How do you hold on to a protein surface that offers polar backbone groups in one place and greasy side chains right beside them? An exposed strand needs hydrogen-bond partners in exchange for the water it gives up, while a hydrophobic helix face calls for a matching shape. Our target, a thioesterase from Bacillales, presents both.

Here is the target: MHADELKEFRFYSLIKVRFAETDMNGHMSHVSPIIYMEQARAEFMEQLNIFTPEILMRERKTFVLASQSIDYKAQAYYNERLRIYLRVSRIGSSSLDMEYAIVNEETNLLCCNARSTVVFFDAKAQKSTPLPADLAERIEELEAKYATV

And here is the starting binder, a minibinder of 71 residues: GLTEDDFEDILAFYADALDSVDPGARIRVNLWLEPNPDGTSTLHVAIFVGDADDDDDDDFELLAYRSWRLR

Predicted starting complex, target first:
């Protein structure tokens, strides 16, 4: 993926590669992108403002990761800063497909590209449940907020 | 989610699987969660390797697979 393909992404999360996440050679662990992507999803979802106490505590509905695929392209090292780009690529009845690009700010190289599917899950019923009705509009508004950066 | 023991097990699985992989090889990791009837989940992780000279997404071969039951 070239840097110009990143034009489709608007939202990103910033992280620094931590010492505990590196091997003896200072290389970022292959597990670390999983953690970074989870954090980026959490930040994205917080800005959508759909996780109210009613939904979480009383209805017990939340997004759960159903699947994820990560392609590793380049190494990252301790203390380098990474942008974890995230966008929604498809909105299903009860699921979202998301795409990611992890870009190293120090080198401008693509470290990883990835895809995930998250499912809106009803913990009481132990099954997927339809997405909140206004979710598509909220996603569009959030991604538009970052478009002028 | 993941306990500290689960995280360390996953790290060891990655390290063992990737120990013999050529430095230029393409790596893809697929993971997915399967809900269990008892309210726990099973995490599945599959590591694939592809030829460094091939940009085709279809030429990955399964290198390693493992699953963990999470609390």
């Amino acid at each position: 993926m070239h840097a110009d393909e990143l034009k489709e992404f608007r939202f990103y999360s910033l992280i620094k590669v931590r010492f505990a996440e590196t091997d003896m050679n200072g290389h970022m662990s292959h597990v670390s992108p999983i953690i970074y992507m989870e954090q980026a999803r959490a930040e994205f979802m917080e800005q959508l403002n759909i996780f109210t106490p009613e939904i979480l505590m009383r209805e017990r509905k939340t997004f759960v990761l159903a699947s994820q695929s990560i392609d590793y392209k380049a190494q990252a090292y301790y203390n380098e800063r990474l942008r974890i780009y995230l966008r929604v690529s498809r909105i299903g009845s009860s699921s979202l497909d998301m795409e990611y690009a992890i870009v190293n700010e120090e080198t401008n190289l693509l470290c990883c590209n990835a895809r995930s599917t998250v499912v809106f899950f009803d913990a009481k019923a132990q099954k997927s449940t339809p997405l909140p009705a206004d979710l598509a509009e909220r996603i569009e508004e959030l991604e538009a907020k970052y478009a002028t950066v | 989610g993941l306990t500290e023991d689960d995280f360390e097990d996953i790290l060891a699985f990655y390290a063992d699987a990737l120990d013999s992989v050529d430095p230029g090889a393409r790596i893809r990791v697929n993971l997915w969660l399967e809900p269990n009837p008892d309210g726990t989940s099973t995490l599945h992780v599959a590591i694939f390797v592809g030829d460094a000279d091939d940009d085709d997404d279809d030429d990955f071969e399964l290198l390693a697979y493992r699953s963990w039951r999470l609390r």

The binder's first strand, from I27 to L33, pairs with the target's strand through backbone hydrogen bonds to Y72, I70, Q68 and A66. Its first helix lays F7, L11, Y14 and L18 across the target's H30, V31 and I35. Every structure and every effect on binding here comes from computation, with nothing measured. Each trial is compared with the baseline, the best design up to that point, and mutations are always in the binder.

We begin with L31A. This strand leucine touches the target's I34 and Q68, and its backbone bonds to Q68. The mutation is predicted to be harmless, and the baseline stays. Alanine keeps the backbone bond while the side-chain contacts disappear, as does the contact of binder F7 with target I35. The leucine's bulk seems dispensable.

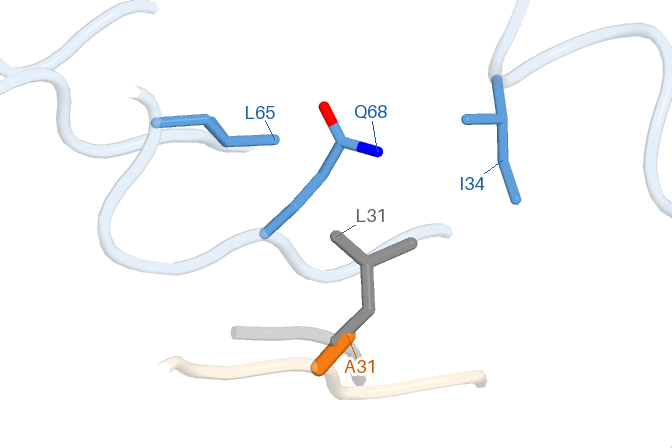
L31A beside the target's I34, L65 and Q68, with the old side chain in gray, the new one in orange and target residues in blue. Here and below, any dashes link polar atoms that lie close in one sampled model; the description keeps to bonds found in a majority of the models.

Trial 2 is R28V. On the same strand, R28 rests against the target's D71 and forms a salt bridge with it, though the target's positive R115 is also close. Predicted affinity is lower, so we keep arginine. The variant cannot be placed reliably on the target. Valine suits strands well, but losing the charge pair probably costs more than any relief from repulsion.

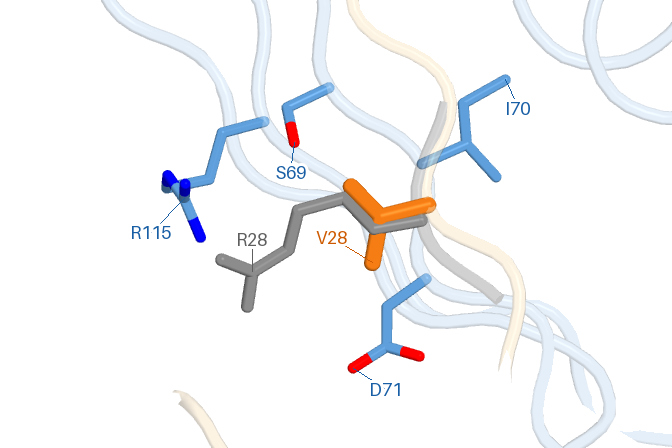
R28V with the target's S69, I70, D71 and R115.

Trial 3, R28F, replaces that same partner of D71 with an aromatic ring. The result is a predicted loss, and we set it aside. Again the binding geometry is uncertain. A larger hydrophobic surface apparently cannot stand in for a positive charge next to an aspartate.

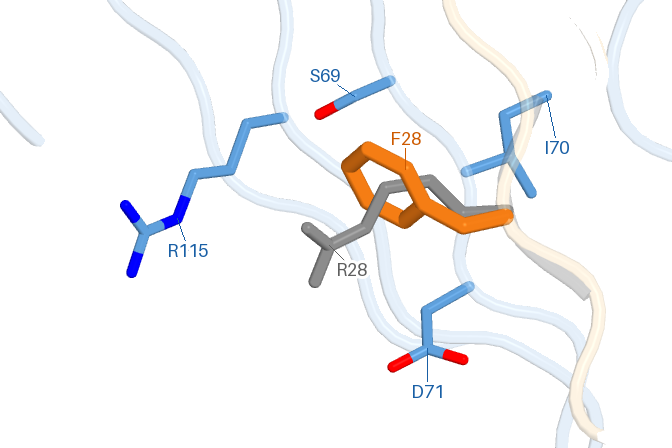
R28F with the target's S69, I70, D71 and R115.

In trial 4 we have I27F+V29I+L31G. I27 and V29 both lean on the target's Y72 and make backbone bonds to Y72 and I70 respectively, while L31 meets I34 and Q68. The predicted effect is strongly negative, and none of this is kept. No dependable complex emerges. The bigger side chains may crowd Y72, or glycine may loosen the strand, but we cannot separate these possibilities.

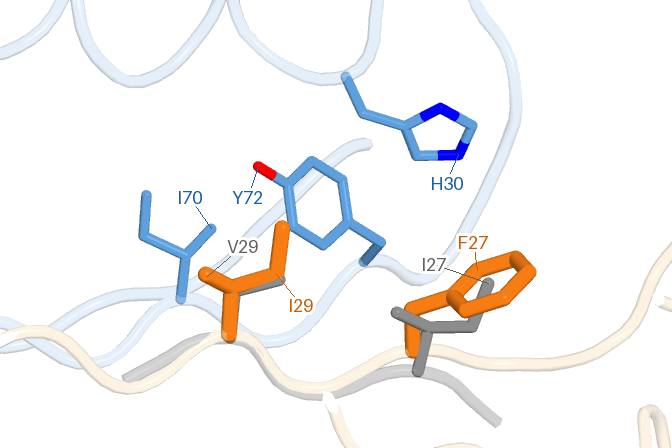
I27F and V29I near the target's H30, I70 and Y72.

Trial 5 moves to the helix with I10V+Y14R. I10 only grazes the target's V31, whereas Y14 lies against both H30 and V31. We see a large predicted loss, and the baseline holds. The binder's position is poorly defined. A charge beside hydrophobic V31 is a plausible cause, although shortening I10 could contribute.

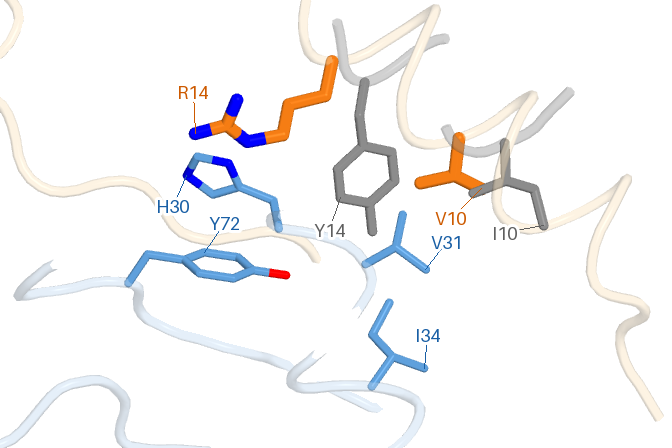
I10V and Y14R with the target's H30, V31, I34 and Y72.

Trial 6 is F7A, removing the helix ring that covers the target's V31 and I35. Predicted affinity is essentially unchanged, and we stay with the baseline. Alanine makes no lasting contact with the target, which suggests that the ring contributes little net benefit in this design.

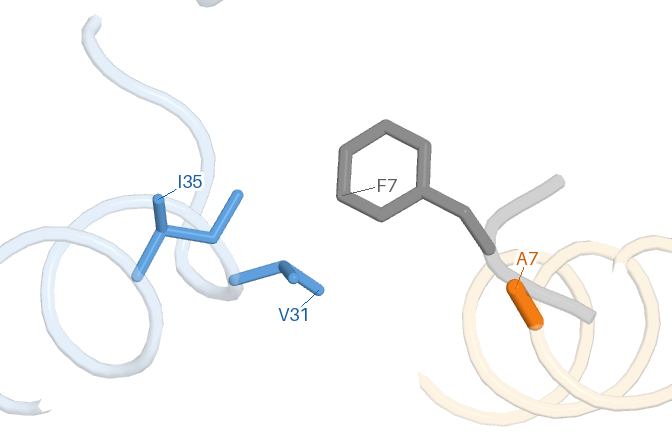
F7A opposite the target's V31 and I35.

Trial 7 combines Y14H+L18Y. Y14 touches the target's H30 and V31, and L18, a helical turn along, touches H30. The predicted effect is neutral, so the pair is not adopted. Histidine retains only the V31 contact, and the new tyrosine takes the leucine's place against H30. Both target residues remain covered, which may explain the tolerance.

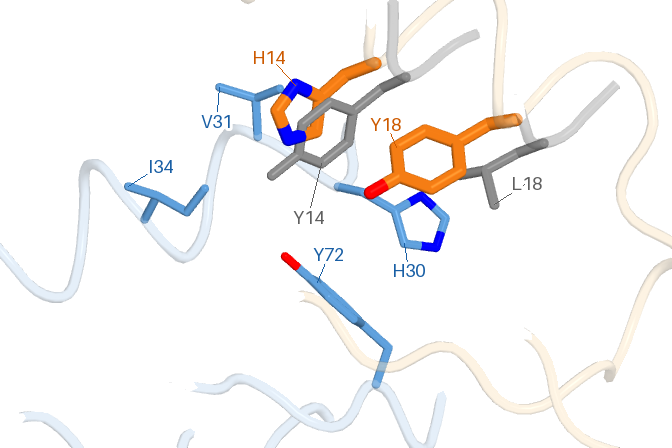
Y14H and L18Y with the target's H30, V31, I34 and Y72.

For trial 8 we return to the strand with L31V, changing the leucine that meets the target's I34 and Q68. This is predicted to be harmful, and leucine stays. No trustworthy binding arrangement is found. Since the smaller alanine is tolerated, lost bulk is an unlikely explanation. Valine branches right next to the backbone, and that shape may fit poorly here.

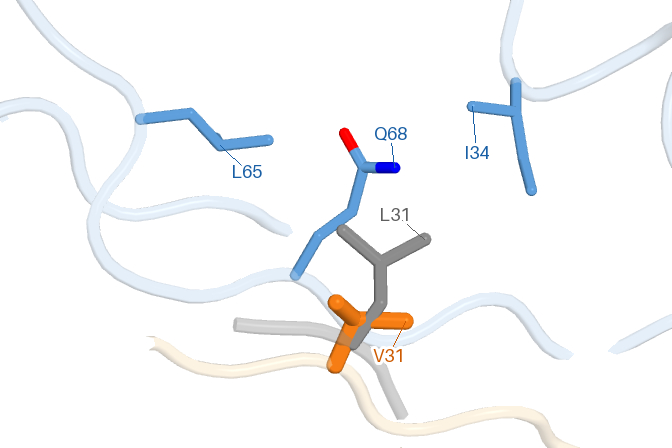
L31V beside the target's I34, L65 and Q68.

Trial 9 is S41R, on the binder's second strand, where serine has no persistent contact with the target. Predicted affinity is higher, and this becomes the baseline. Arginine makes no persistent contact either, and binder F7 loses touch with target I35, so the contacts do not explain the gain. An indirect effect on this very acidic binder is conceivable.

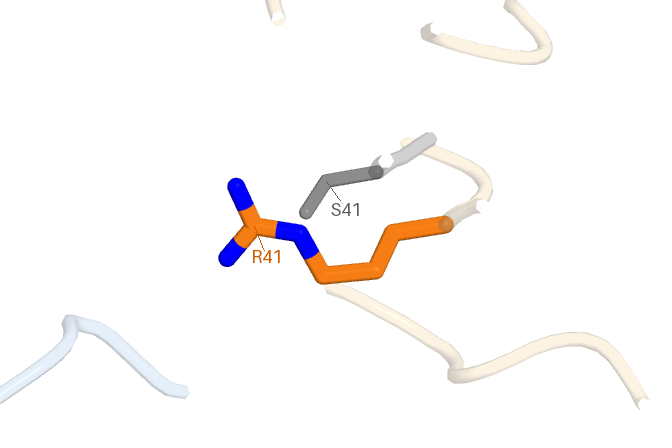
S41R, with no target residue near enough to be drawn.

With R41 in place, trial 10 is R28Y, at the arginine that pairs with the target's D71. It is predicted to be very harmful and is dropped. The model offers no reliable placement. Tyrosine can donate a hydrogen bond but has no positive charge, and the missing salt bridge is the likely common thread with valine and phenylalanine.

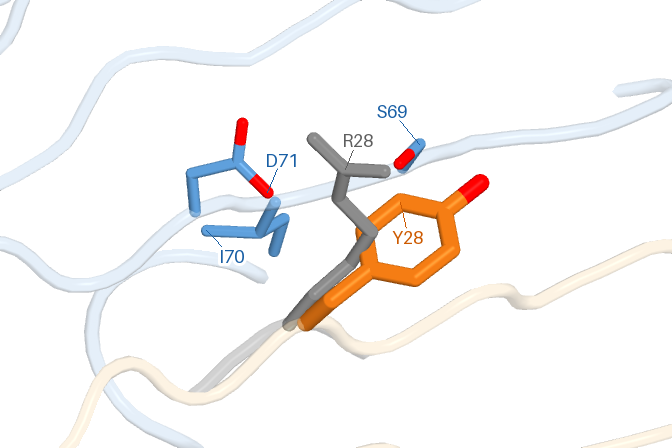
R28Y, with the variant laid onto the earlier design's pose, near the target's S69, I70 and D71.

Trial 11, L11A, trims a helix leucine that sits against the target's V31. The predicted effect is positive, and A11 joins R41 in the baseline. Alanine still reaches V31. Meanwhile, binder I10 now settles against V31 too, and binder F7 gains contact with I34 and I35. The smaller side chain probably lets the helix sit more snugly, so its neighbours can engage.

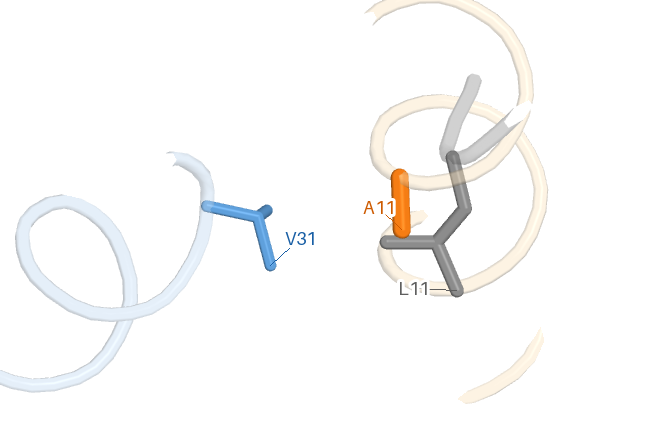
L11A facing the target's V31.

Trial 12 is L2A+I27T. L2, in the binder's opening loop, brushes the target's E38, and I27 rests on Y72 and bonds to its backbone. The pair gives a large predicted loss and is discarded. A2 has no stable contact. T27 keeps the backbone bond and adds a hydrogen bond to target H30, but no longer nestles against Y72. Binder F7 and I10 lose their newly gained contacts, and binder R26 approaches the target's like-charged K73. The new hydrogen bond seems poor compensation, though neither mutation can be blamed alone.

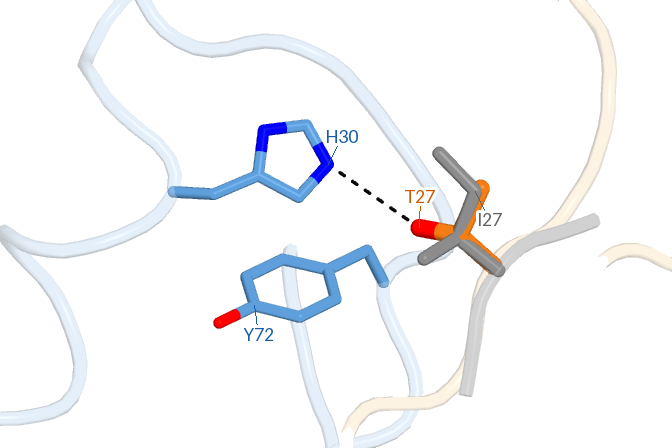
I27T with the target's H30 and Y72.

Trial 13 brings G1S+F7L. G1 makes only glancing contact with the target's E38, and F7 now lies on I34 and I35. Together they are predicted to be helpful, and both enter the baseline. Serine hydrogen-bonds to E38, and leucine keeps the contacts with I34 and I35, although binder R26 again comes close to target K73. The benefit could come from the polar bond, from a better aliphatic fit, or from both.

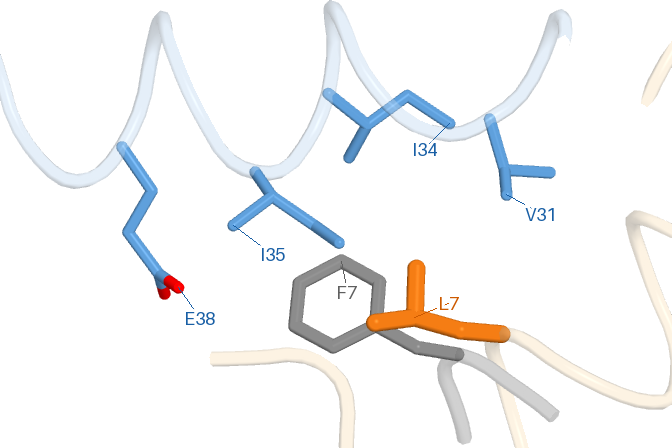
F7L among the target's V31, I34, I35 and E38.

Trial 14 is T3S+Y14L+L33I. T3 has no regular contact with the target, Y14 covers H30 and V31, and L33 touches L65 while bonding to the backbone of A66. This is a predicted gain, and all three are carried forward. S3 remains uninvolved, L14 preserves the tyrosine's contacts, and I33 keeps the backbone bond but lets go of L65. Binder L7 also loses contact with target I34. Leucine may fit well against V31, and isoleucine may favor the strand, but the contacts give no clear explanation.

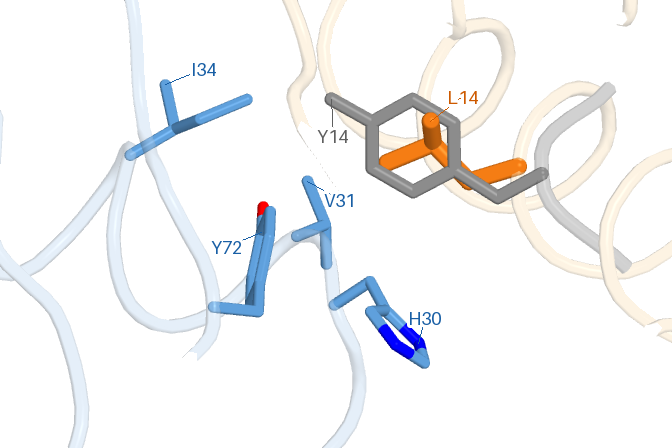
Y14L with the target's H30, V31, I34 and Y72.

In trial 15 we look at D6N+W32K+F48Y. Binder W32 lies over the target's S67, while D6 and F48 have no sustained target contacts. Predicted affinity stays about level, and the baseline is retained. K32 only skims A66 and S67, and N6 and Y48 still do not engage. Binder I33 picks up target L65 as binder L31 loses its side-chain contact with Q68. The tryptophan appears replaceable, at least in this combination.

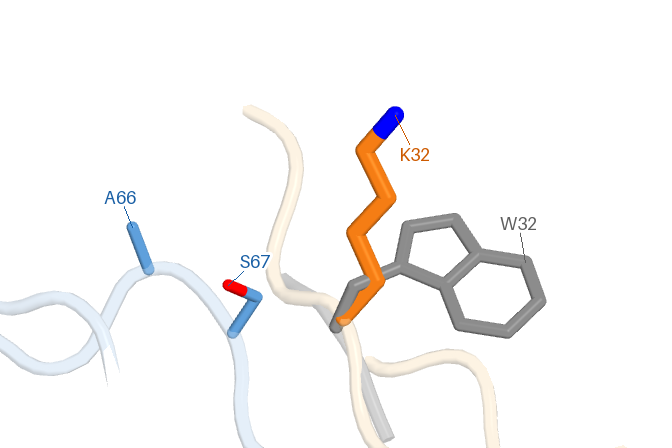
W32K near the target's A66 and S67.

Trial 16 is E4A+T40S. Neither E4, in the first helix, nor T40, at the start of the second strand, keeps any contact with the target. The predicted effect is severely negative, and both are left out. The variant has no well-defined position on the target. Interface contacts cannot account for this, though the binder's own fold might be disturbed.

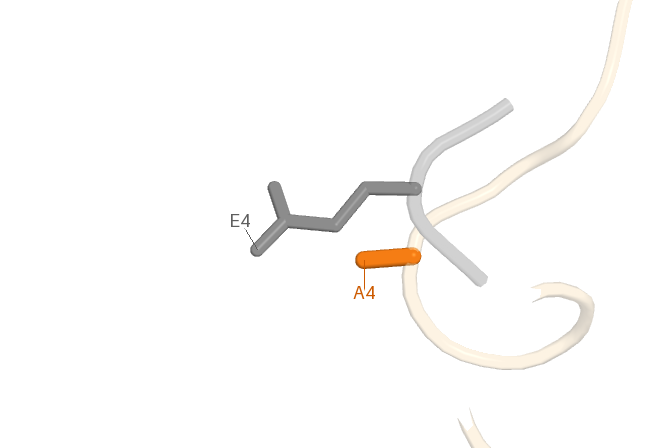
E4A, with the variant laid onto the earlier design's pose and no target residue close enough to be drawn.

The best design overall is therefore the one from trial 14, carrying G1S+T3S+F7L+L11A+Y14L+L33I+S41R. Its predicted affinity is far higher than that of the starting binder, and its interface is modelled with confidence.

Its sequence is: SLSEDDLEDIAAFLADALDSVDPGARIRVNLWIEPNPDGTRTLHVAIFVGDADDDDDDDFELLAYRSWRLR

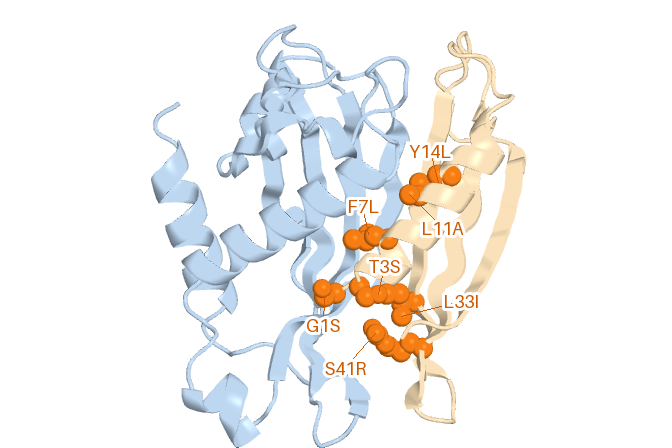
The whole final complex, with the target in pale blue, the binder in pale orange and side chains that differ from the start as orange spheres.

So what does this target want? The predictions favor a binder strand whose positions 27, 29, 31 and 33 pair with the backbone of the target's Y72, I70, Q68 and A66. Hydrophobic I27 and V29 cover Y72, and N30 hydrogen-bonds to S69. The clearest side-chain preference is for arginine at binder position 28, opposite D71, where every uncharged replacement tried is predicted to be harmful. Position 31 accepts leucine or alanine, and position 32 looks permissive.

On the helix, the predictions favor modest aliphatic side chains: L7 against the target's I35, I10 and a small A11 against V31, L14 against V31 and H30, and L18 against H30. Aromatic rings appear unnecessary there. R41 is favored too, for reasons the interface does not reveal, while the bond from S1 to target E38 is not among the final design's firm contacts.

The predictions argue against removing the salt bridge, placing valine at 31 or restoring leucine at 11. With less certainty, since these come with other mutations, they also disfavor arginine at 14, threonine or phenylalanine at 27, and glycine at 31. Even residues away from the target deserve care, as the large predicted loss from E4A+T40S suggests.